The target was a peptidase A2 domain-containing protein from the PVC group of bacteria. Its sequence was: MALIYHYKILPGKKGSKVKTPSIPVCFKGNSNLKMDVIALVDSGADCSVIPKGLAEVLNLDLTGPKQDSFGFGGKIECIESDVSITLRQNHEEHEFKIPILVSSDDSCPIILGRNKFFSKFKITFDGKHEKLILKKHTV

The site combined an exposed loop with neighbouring strands and a helix. The starting binder was an antibody Fv, with heavy (HC) and light (LC) chains: VH: QVQLQQSGGGLVQPGGSMKIFCAASGFTGKIQKMDWVRQSPEKGLEWVAEIQLGYFPSETYYAESVKGRFTITRDDSKSRMSLQMNSLRAEDTGIYYCSGYYKNLFYWGQGTTVTVSS VL: DIQLTQTPLSLPVSLGDQASISCRSSQSLLQSNGNTDLHWYLQKPGQSPKLLIYKVSNRASGVPDRFSGSGSGTDFTLKISSVEAEDLGVYFCSQTTGDMTFGGGTKLEIK

The predicted pose of the binder on its target:
Amino acid sequence: MALIYHYKILPGKKGSKVKTPSIPVCFKGNSNLKMDVIALVDSGADCSVIPKGLAEVLNLDLTGPKQDSFGFGGKIECIESDVSITLRQNHEEHEFKIPILVSSDDSCPIILGRNKFFSKFKITFDGKHEKLILKKHTV
Amino acid sequence: QVQLQQSGGGLVQPGGSMKIFCAASGFTGKIQKMDWVRQSPEKGLEWVAEIQLGYFPSETYYAESVKGRFTITRDDSKSRMSLQMNSLRAEDTGIYYCSGYYKNLFYWGQGTTVTVSS
Amino acid sequence: DIQLTQTPLSLPVSLGDQASISCRSSQSLLQSNGNTDLHWYLQKPGQSPKLLIYKVSNRASGVPDRFSGSGSGTDFTLKISSVEAEDLGVYFCSQTTGDMTFGGGTKLEIK
Repeated sequence: MALIYHYKILPGKKGSKVKTPSIPVCFKGNSNLKMDVIALVDSGADCSVIPKGLAEVLNLDLTGPKQDSFGFGGKIECIESDVSITLRQNHEEHEFKIPILVSSDDSCPIILGRNKFFSKFKITFDGKHEKLILKKHTV
Repeated sequence: QVQLQQSGGGLVQPGGSMKIFCAASGFTGKIQKMDWVRQSPEKGLEWVAEIQLGYFPSETYYAESVKGRFTITRDDSKSRMSLQMNSLRAEDTGIYYCSGYYKNLFYWGQGTTVTVSS
Repeated sequence: DIQLTQTPLSLPVSLGDQASISCRSSQSLLQSNGNTDLHWYLQKPGQSPKLLIYKVSNRASGVPDRFSGSGSGTDFTLKISSVEAEDLGVYFCSQTTGDMTFGGGTKLEIK
């Protein structure tokens, strides 16, 4: 009925004791290429973001429109694409396509933003108990 | 010139063990995944196992018929993967191919015969 | 697992004939990202399978123009516009939408 996740420290944030609403997600590319990752669920992000290295591992389409974003070194180029993701817990499995931005900054976190992700679930951020609850809409 | 070269194989008794190998050469980039596929007159082409090679630790996947008995490993220093086959059964007999996926193309090794017979 | 059914099992031809081979899947191979990972191979006696067509209709490197693939959803076809002697052997369809599966094969042989 519902997917329940405890907050996690994002990979690559050594020394941090701050846990975030990050969940395990399977990203699926061409010809059943797959990678299990920890992704931040971010209601403040319009679109999901992944690093270019992950897109290359999955052989995703990188011929889409380019955008600029800003980071510490100045502009960061992003490419519009899409990817299939799977959320799996217990005996439940949910697979669907989301639009993504592929960031040339390989150090960027994997972010699940609002576009085509938040509409799939009723999402509860329980900050007191440091957990995230995803409940699929029934109709 | 891309090539997958297989080695190992031969005759083994039921219940025995065997290890077979697949070595890659000539690729200008990283092979994204590799699969073991076996062929027999009774079952045709049958997928056996897969390893995702784009990252560490590699994820591995197995057909239900071999799960718990077969193990894939990778050796990047030799650009080689192997399939350890334990508790072999007569139905494991066949020609074993490795297949590598690179930029939408599947490349195949030459095959190696595994015969499980008493 | 996704089952693939090929027809015919055997296809006798004369050189120069058009040949057509069908592959039907037990479920749609159209993925959520719009891709269809349906492929065609030729296996000649004593050899490993050789990729002919990937993703329904794309010819692999070095594959002659007489080979073409088509289809969508559950129904796929490989066509050979004018059969040559080097085309004889067993043809397989394969899908990689999920765990890899293969059709039973179609033997292309001389009448």

Numbering is sequential along each chain, and binder residues carry an HC or LC prefix. Every structure and outcome here reflects a computed prediction of the interface, not a laboratory measurement. Each mutant was built on, and compared with, the best design so far, called the template.

The first mutant carried LC T97Q, at a threonine whose backbone hydrogen-bonded to target Lys28. The change was predicted to be a large loss for binding. No reliable bound arrangement emerged. Glutamine has the same backbone, so the original contact did not explain the result.

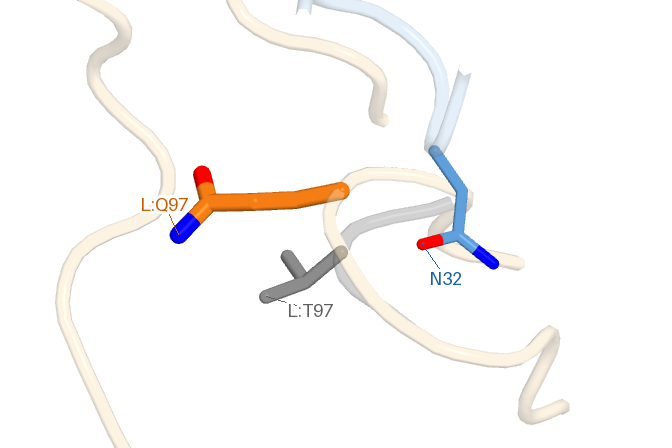
LC T97Q near target Asn32, with the old side chain gray, the new one orange and the target blue. Only one of the repeated predictions is pictured each time, with dashes for its possible hydrogen bonds; only those that persist from model to model count as bonds in the text.

HC Y101Q replaced a tyrosine that lay against target Ser31 and Leu33 and hydrogen-bonded to Asn59. Predicted binding strength was far lower than for the template. The Fv could not be placed with confidence. Glutamine can form hydrogen bonds, but it probably could not replace the ring's broad packing surface.

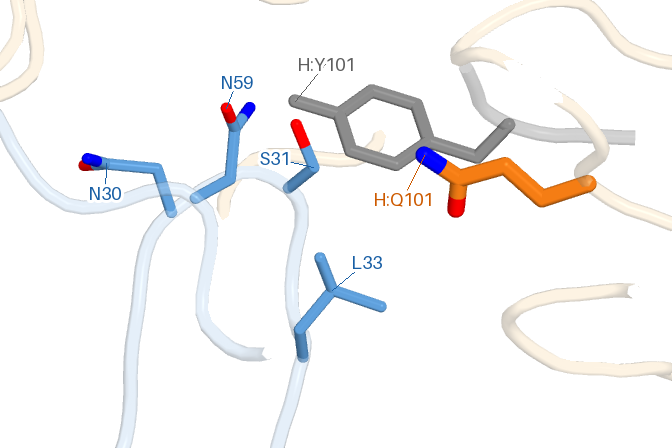
HC Y101Q with target Asn30, Ser31, Leu33 and Asn59.

HC Y55F removed the hydroxyl from a tyrosine that hydrogen-bonded to the backbone of target Lys34 and touched Met35 and Val57. In the model, this mutant looked like a much worse binder than the template. Its position on the target was uncertain. Since the ring remained, the hydroxyl appeared to be an important anchor.

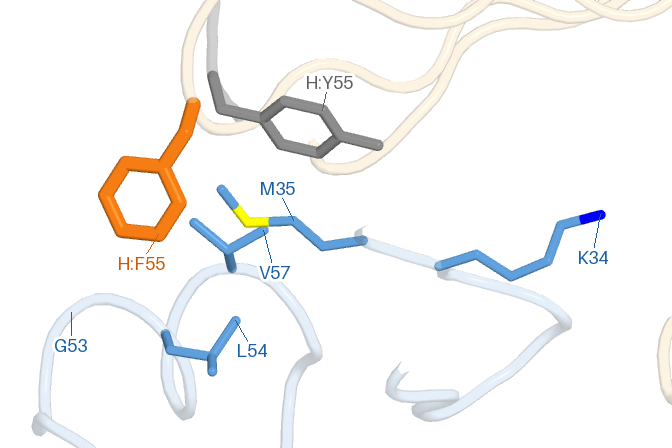
HC Y55F overlaid on the template's pose, with target Lys34, Met35 and Val57.

LC S32R altered a serine that hydrogen-bonded to target Ser84, on a strand. The change was a predicted loss for binding. No dependable complex was obtained, perhaps because a long, positive side chain fitted poorly against the strands near target Lys97.

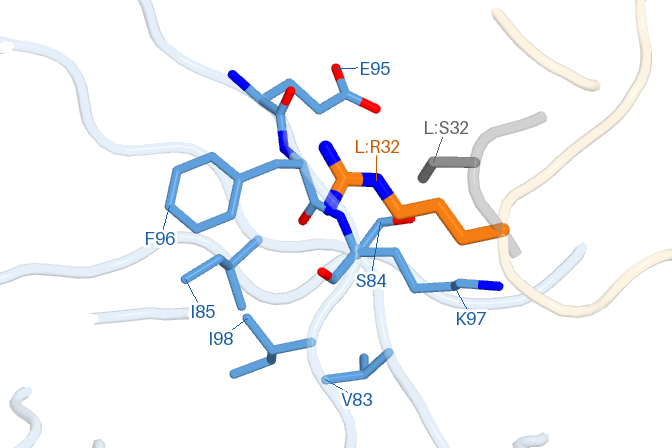
LC S32R overlaid on the template's pose, with target Ser84, Glu95, Phe96 and Lys97.

HC L53N exchanged a leucine in the second HC binding loop that had no consistent target contact. Computed binding strength was higher than before, and this mutant became the template. The asparagine only grazed target Met35 and Val57, but nearby HC Tyr55 gave up its bond to target Lys34 and gained packing against Pro51, Gly53 and Leu54. A like-charge approach between HC Glu59 and target Asp36 disappeared, as did the bond from LC Thr97 to target Lys28. The benefit was probably indirect, arising as the loop resettled.

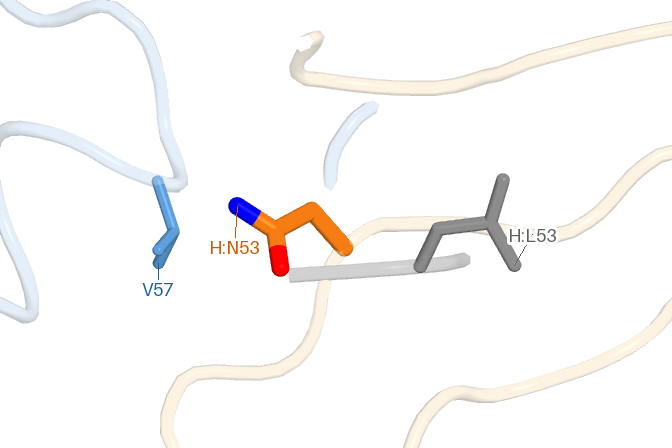
HC L53N beside target Val57.

HC Y101E put an acid in place of the tyrosine, which now rested on target Ser31, Leu33 and Asn59 and still hydrogen-bonded to the last. The modelled mutant looked like a far worse binder than the template. It had no well-defined binding mode. Like glutamine, glutamate lacks a ring, and its charge would likely be costly to bury beside a leucine.

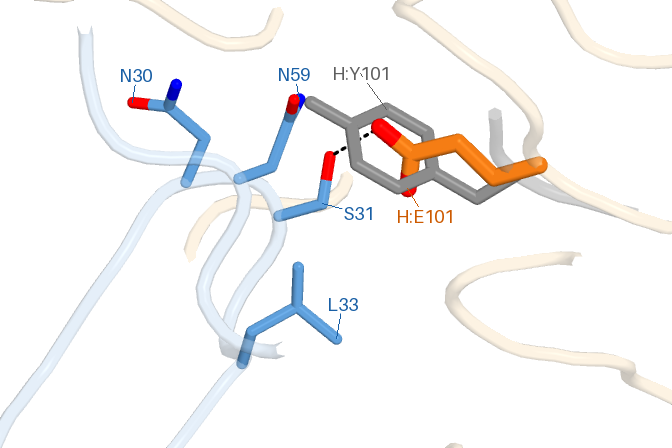
HC Y101E with target Asn30, Ser31, Leu33 and Asn59.

HC Y55A truncated the tyrosine that now covered target Pro51, Gly53 and Leu54 and hydrogen-bonded to the backbone of Asp106. The change was a large predicted loss for binding. The complex became uncertain, presumably because a methyl group could neither cover the start of the helix nor supply the hydrogen bond.

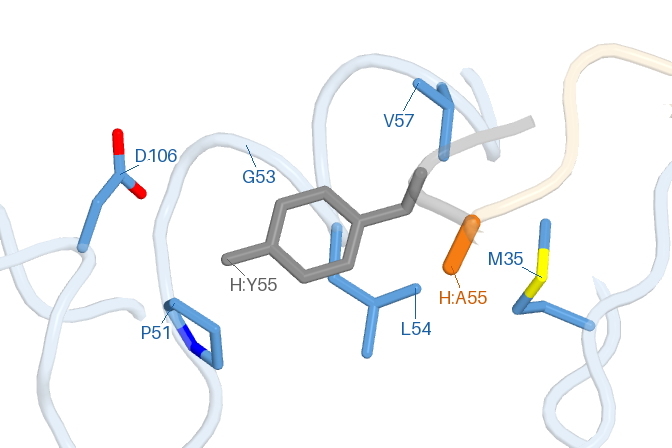
HC Y55A overlaid on the template's pose, with target Pro51, Gly53, Leu54 and Asp106.

HC F56V shrank a phenylalanine that leaned on target Met35 and Val37. Expected binding strength fell far below the template's. No trustworthy placement was found. Valine is also hydrophobic, which suggested that this strand surface required the reach or flat face of the ring.

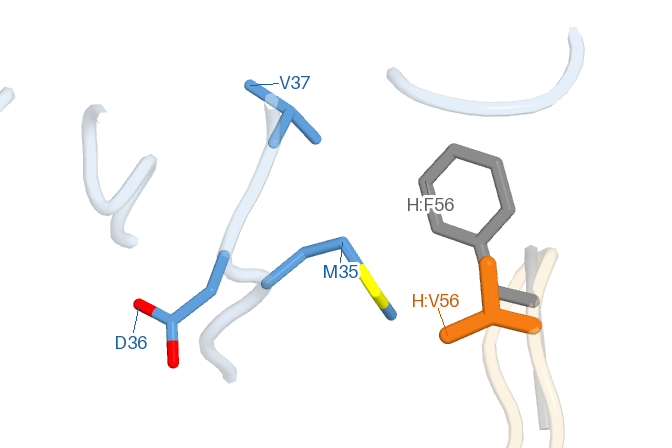
HC F56V overlaid on the template's pose, with target Met35, Asp36 and Val37.

HC Y55Q substituted a flexible amide for the tyrosine spanning target Pro51, Gly53, Leu54 and Asp106. This mutant was predicted to be a much worse binder than the template. Its contacts could not be assigned reliably. Hydrogen-bonding capacity without a ring was apparently insufficient, just as the ring alone had been.

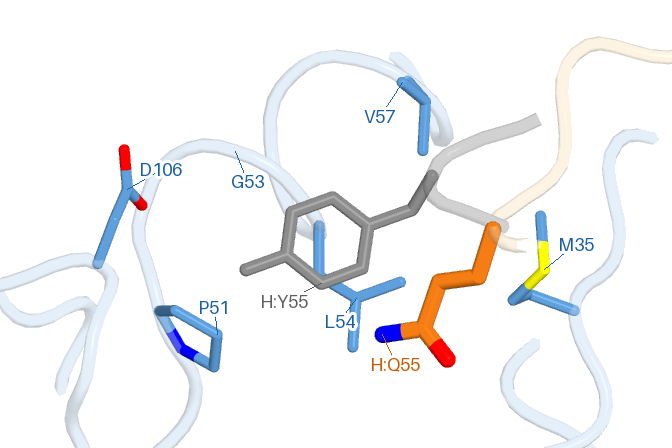
HC Y55Q overlaid on the template's pose, with target Pro51, Gly53, Leu54 and Asp106.

LC T97R replaced a threonine that by now only brushed target Asn32. The change was computed to be about binding-neutral, and the template was retained. Arginine made the same marginal contact, suggesting a peripheral position. The earlier glutamine had been tried on a different template, so the two were not directly comparable.

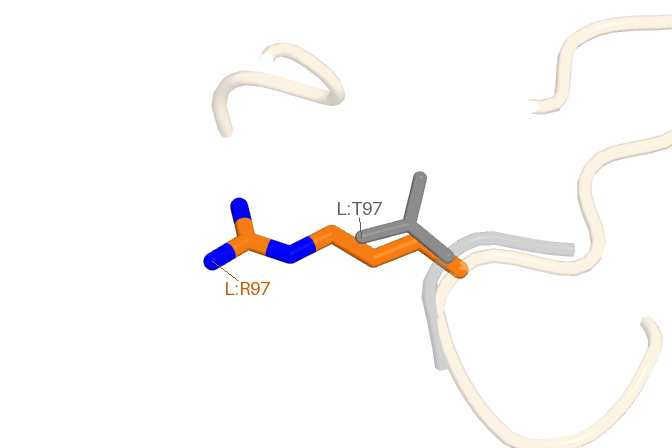
LC T97R, with no target residue close enough to be drawn.

LC S32V changed the serine that now hydrogen-bonded to target Ser84 and Glu95 and also packed against the latter. Predicted binding strength rose above the template's, and the change was carried forward. Valine traded the hydrogen bonds for packing against target Glu95, Phe96 and Lys97. A compact nonpolar group seemed to suit this strand better than either serine or the much longer arginine.

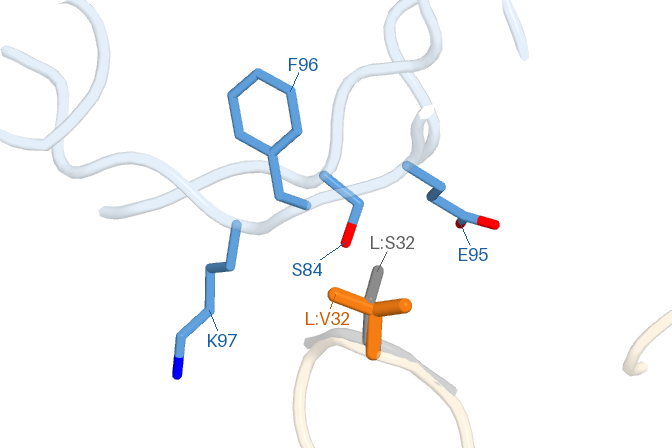
LC S32V with target Ser84, Glu95, Phe96 and Lys97.

HC P57K replaced a proline in the second HC binding loop that made no lasting contact with the target. In the prediction, this mutant looked like a better binder, and it became the template. Lysine made no lasting contact either, so the contacts left the gain unexplained. Removing proline's backbone constraint may have eased the loop.

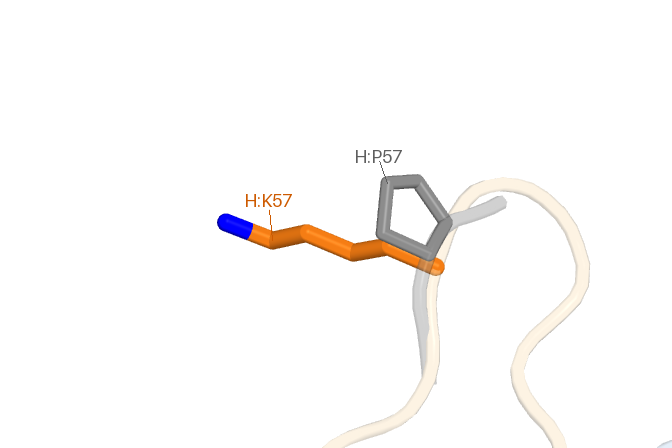
HC P57K, with no target residue close enough to be drawn.

HC Y101S shortened the tyrosine lying across target Ser31, Leu33 and Asn59. The change was a predicted loss for binding. Serine did not engage the target consistently, and two hydrogen bonds to the target backbone vanished, from HC Gln32 to Glu56 and from HC Lys33 to Ser31. The ring therefore seemed to steady its neighbours as well as making its own contacts.

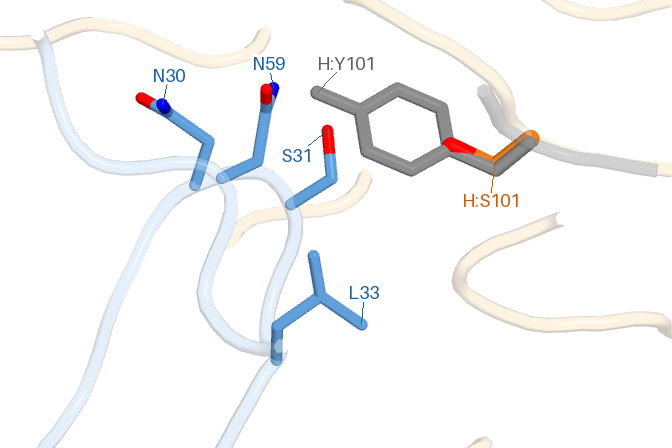
HC Y101S with target Asn30, Ser31, Leu33 and Asn59.

HC Y55A was then made in the current template, where the tyrosine touched target Met35, Pro51, Gly53 and Leu54 and bonded to the backbone of Asp106. Modelled binding strength was lower than for the template. Alanine scarcely reached target Met35, and HC Gln32 lost its hydrogen bond to target Asn59. The penalty was smaller than before, possibly because the intervening changes helped hold the complex together.

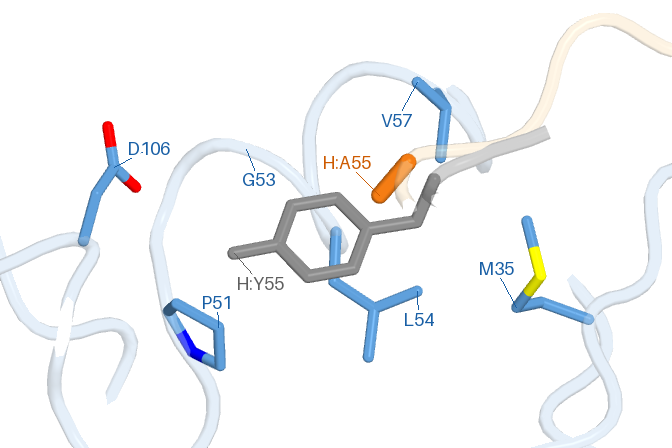
HC Y55A with target Met35, Pro51, Gly53, Leu54 and Asp106.

HC Q52D altered a glutamine that hydrogen-bonded to the backbone of target Asn32 and Lys34 and lay against Leu33. The computed mutant looked like a far worse binder than the template. No convincing complex resulted. Aspartate is shorter and, when charged, cannot donate a side-chain hydrogen bond, so it probably could not bridge the same backbone groups.

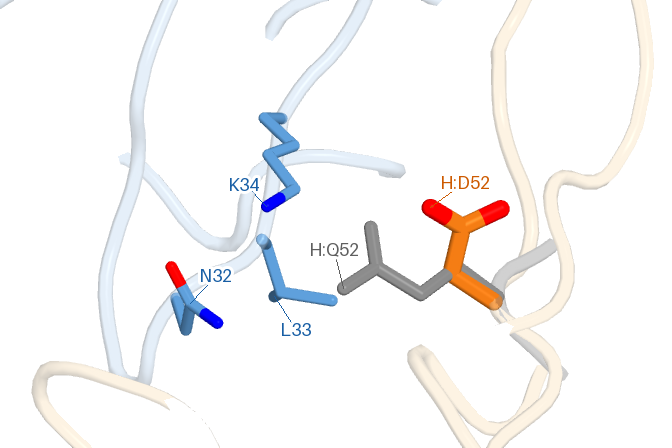
HC Q52D overlaid on the template's pose, with target Asn32, Leu33 and Lys34.

The best design combined HC L53N, HC P57K and LC S32V. It had a confidently modelled interface and was predicted to bind far better than the starting Fv. Its sequence was: VH: QVQLQQSGGGLVQPGGSMKIFCAASGFTGKIQKMDWVRQSPEKGLEWVAEIQNGYFKSETYYAESVKGRFTITRDDSKSRMSLQMNSLRAEDTGIYYCSGYYKNLFYWGQGTTVTVSS VL: DIQLTQTPLSLPVSLGDQASISCRSSQSLLQVNGNTDLHWYLQKPGQSPKLLIYKVSNRASGVPDRFSGSGSGTDFTLKISSVEAEDLGVYFCSQTTGDMTFGGGTKLEIK

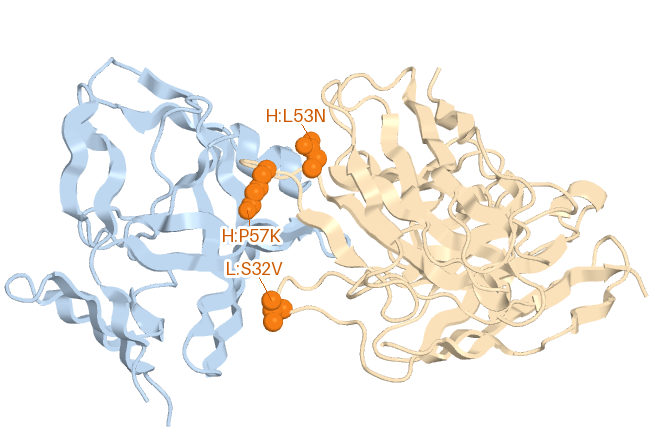
The final complex, with the target pale blue, the binder pale orange and the changed side chains as orange spheres.

Overall, the predictions favored a binder that gripped the target segment from Asn30 to Lys34 with hydrogen bonds, many to its backbone. These came from HC Lys33 and Gln52 and from LC Asn35, Asp37, Lys55, Thr96 and Gly98, although only HC Gln52 was varied. Three aromatic residues flanked this network. HC Tyr101 covered target Ser31, Leu33 and Asn59, HC Phe56 met target Val37, and HC Tyr55, which appeared to need both ring and hydroxyl, linked the start of the target helix to Asp106.

The predictions also favored compact valine at LC position 32, against target Glu95 and Phe96, and asparagine and lysine at HC positions 53 and 57, which made little or no contact themselves. They disfavored smaller or nonaromatic replacements for the three rings, aspartate at HC position 52, arginine at LC position 32 and, at least in the starting Fv, glutamine at LC position 97.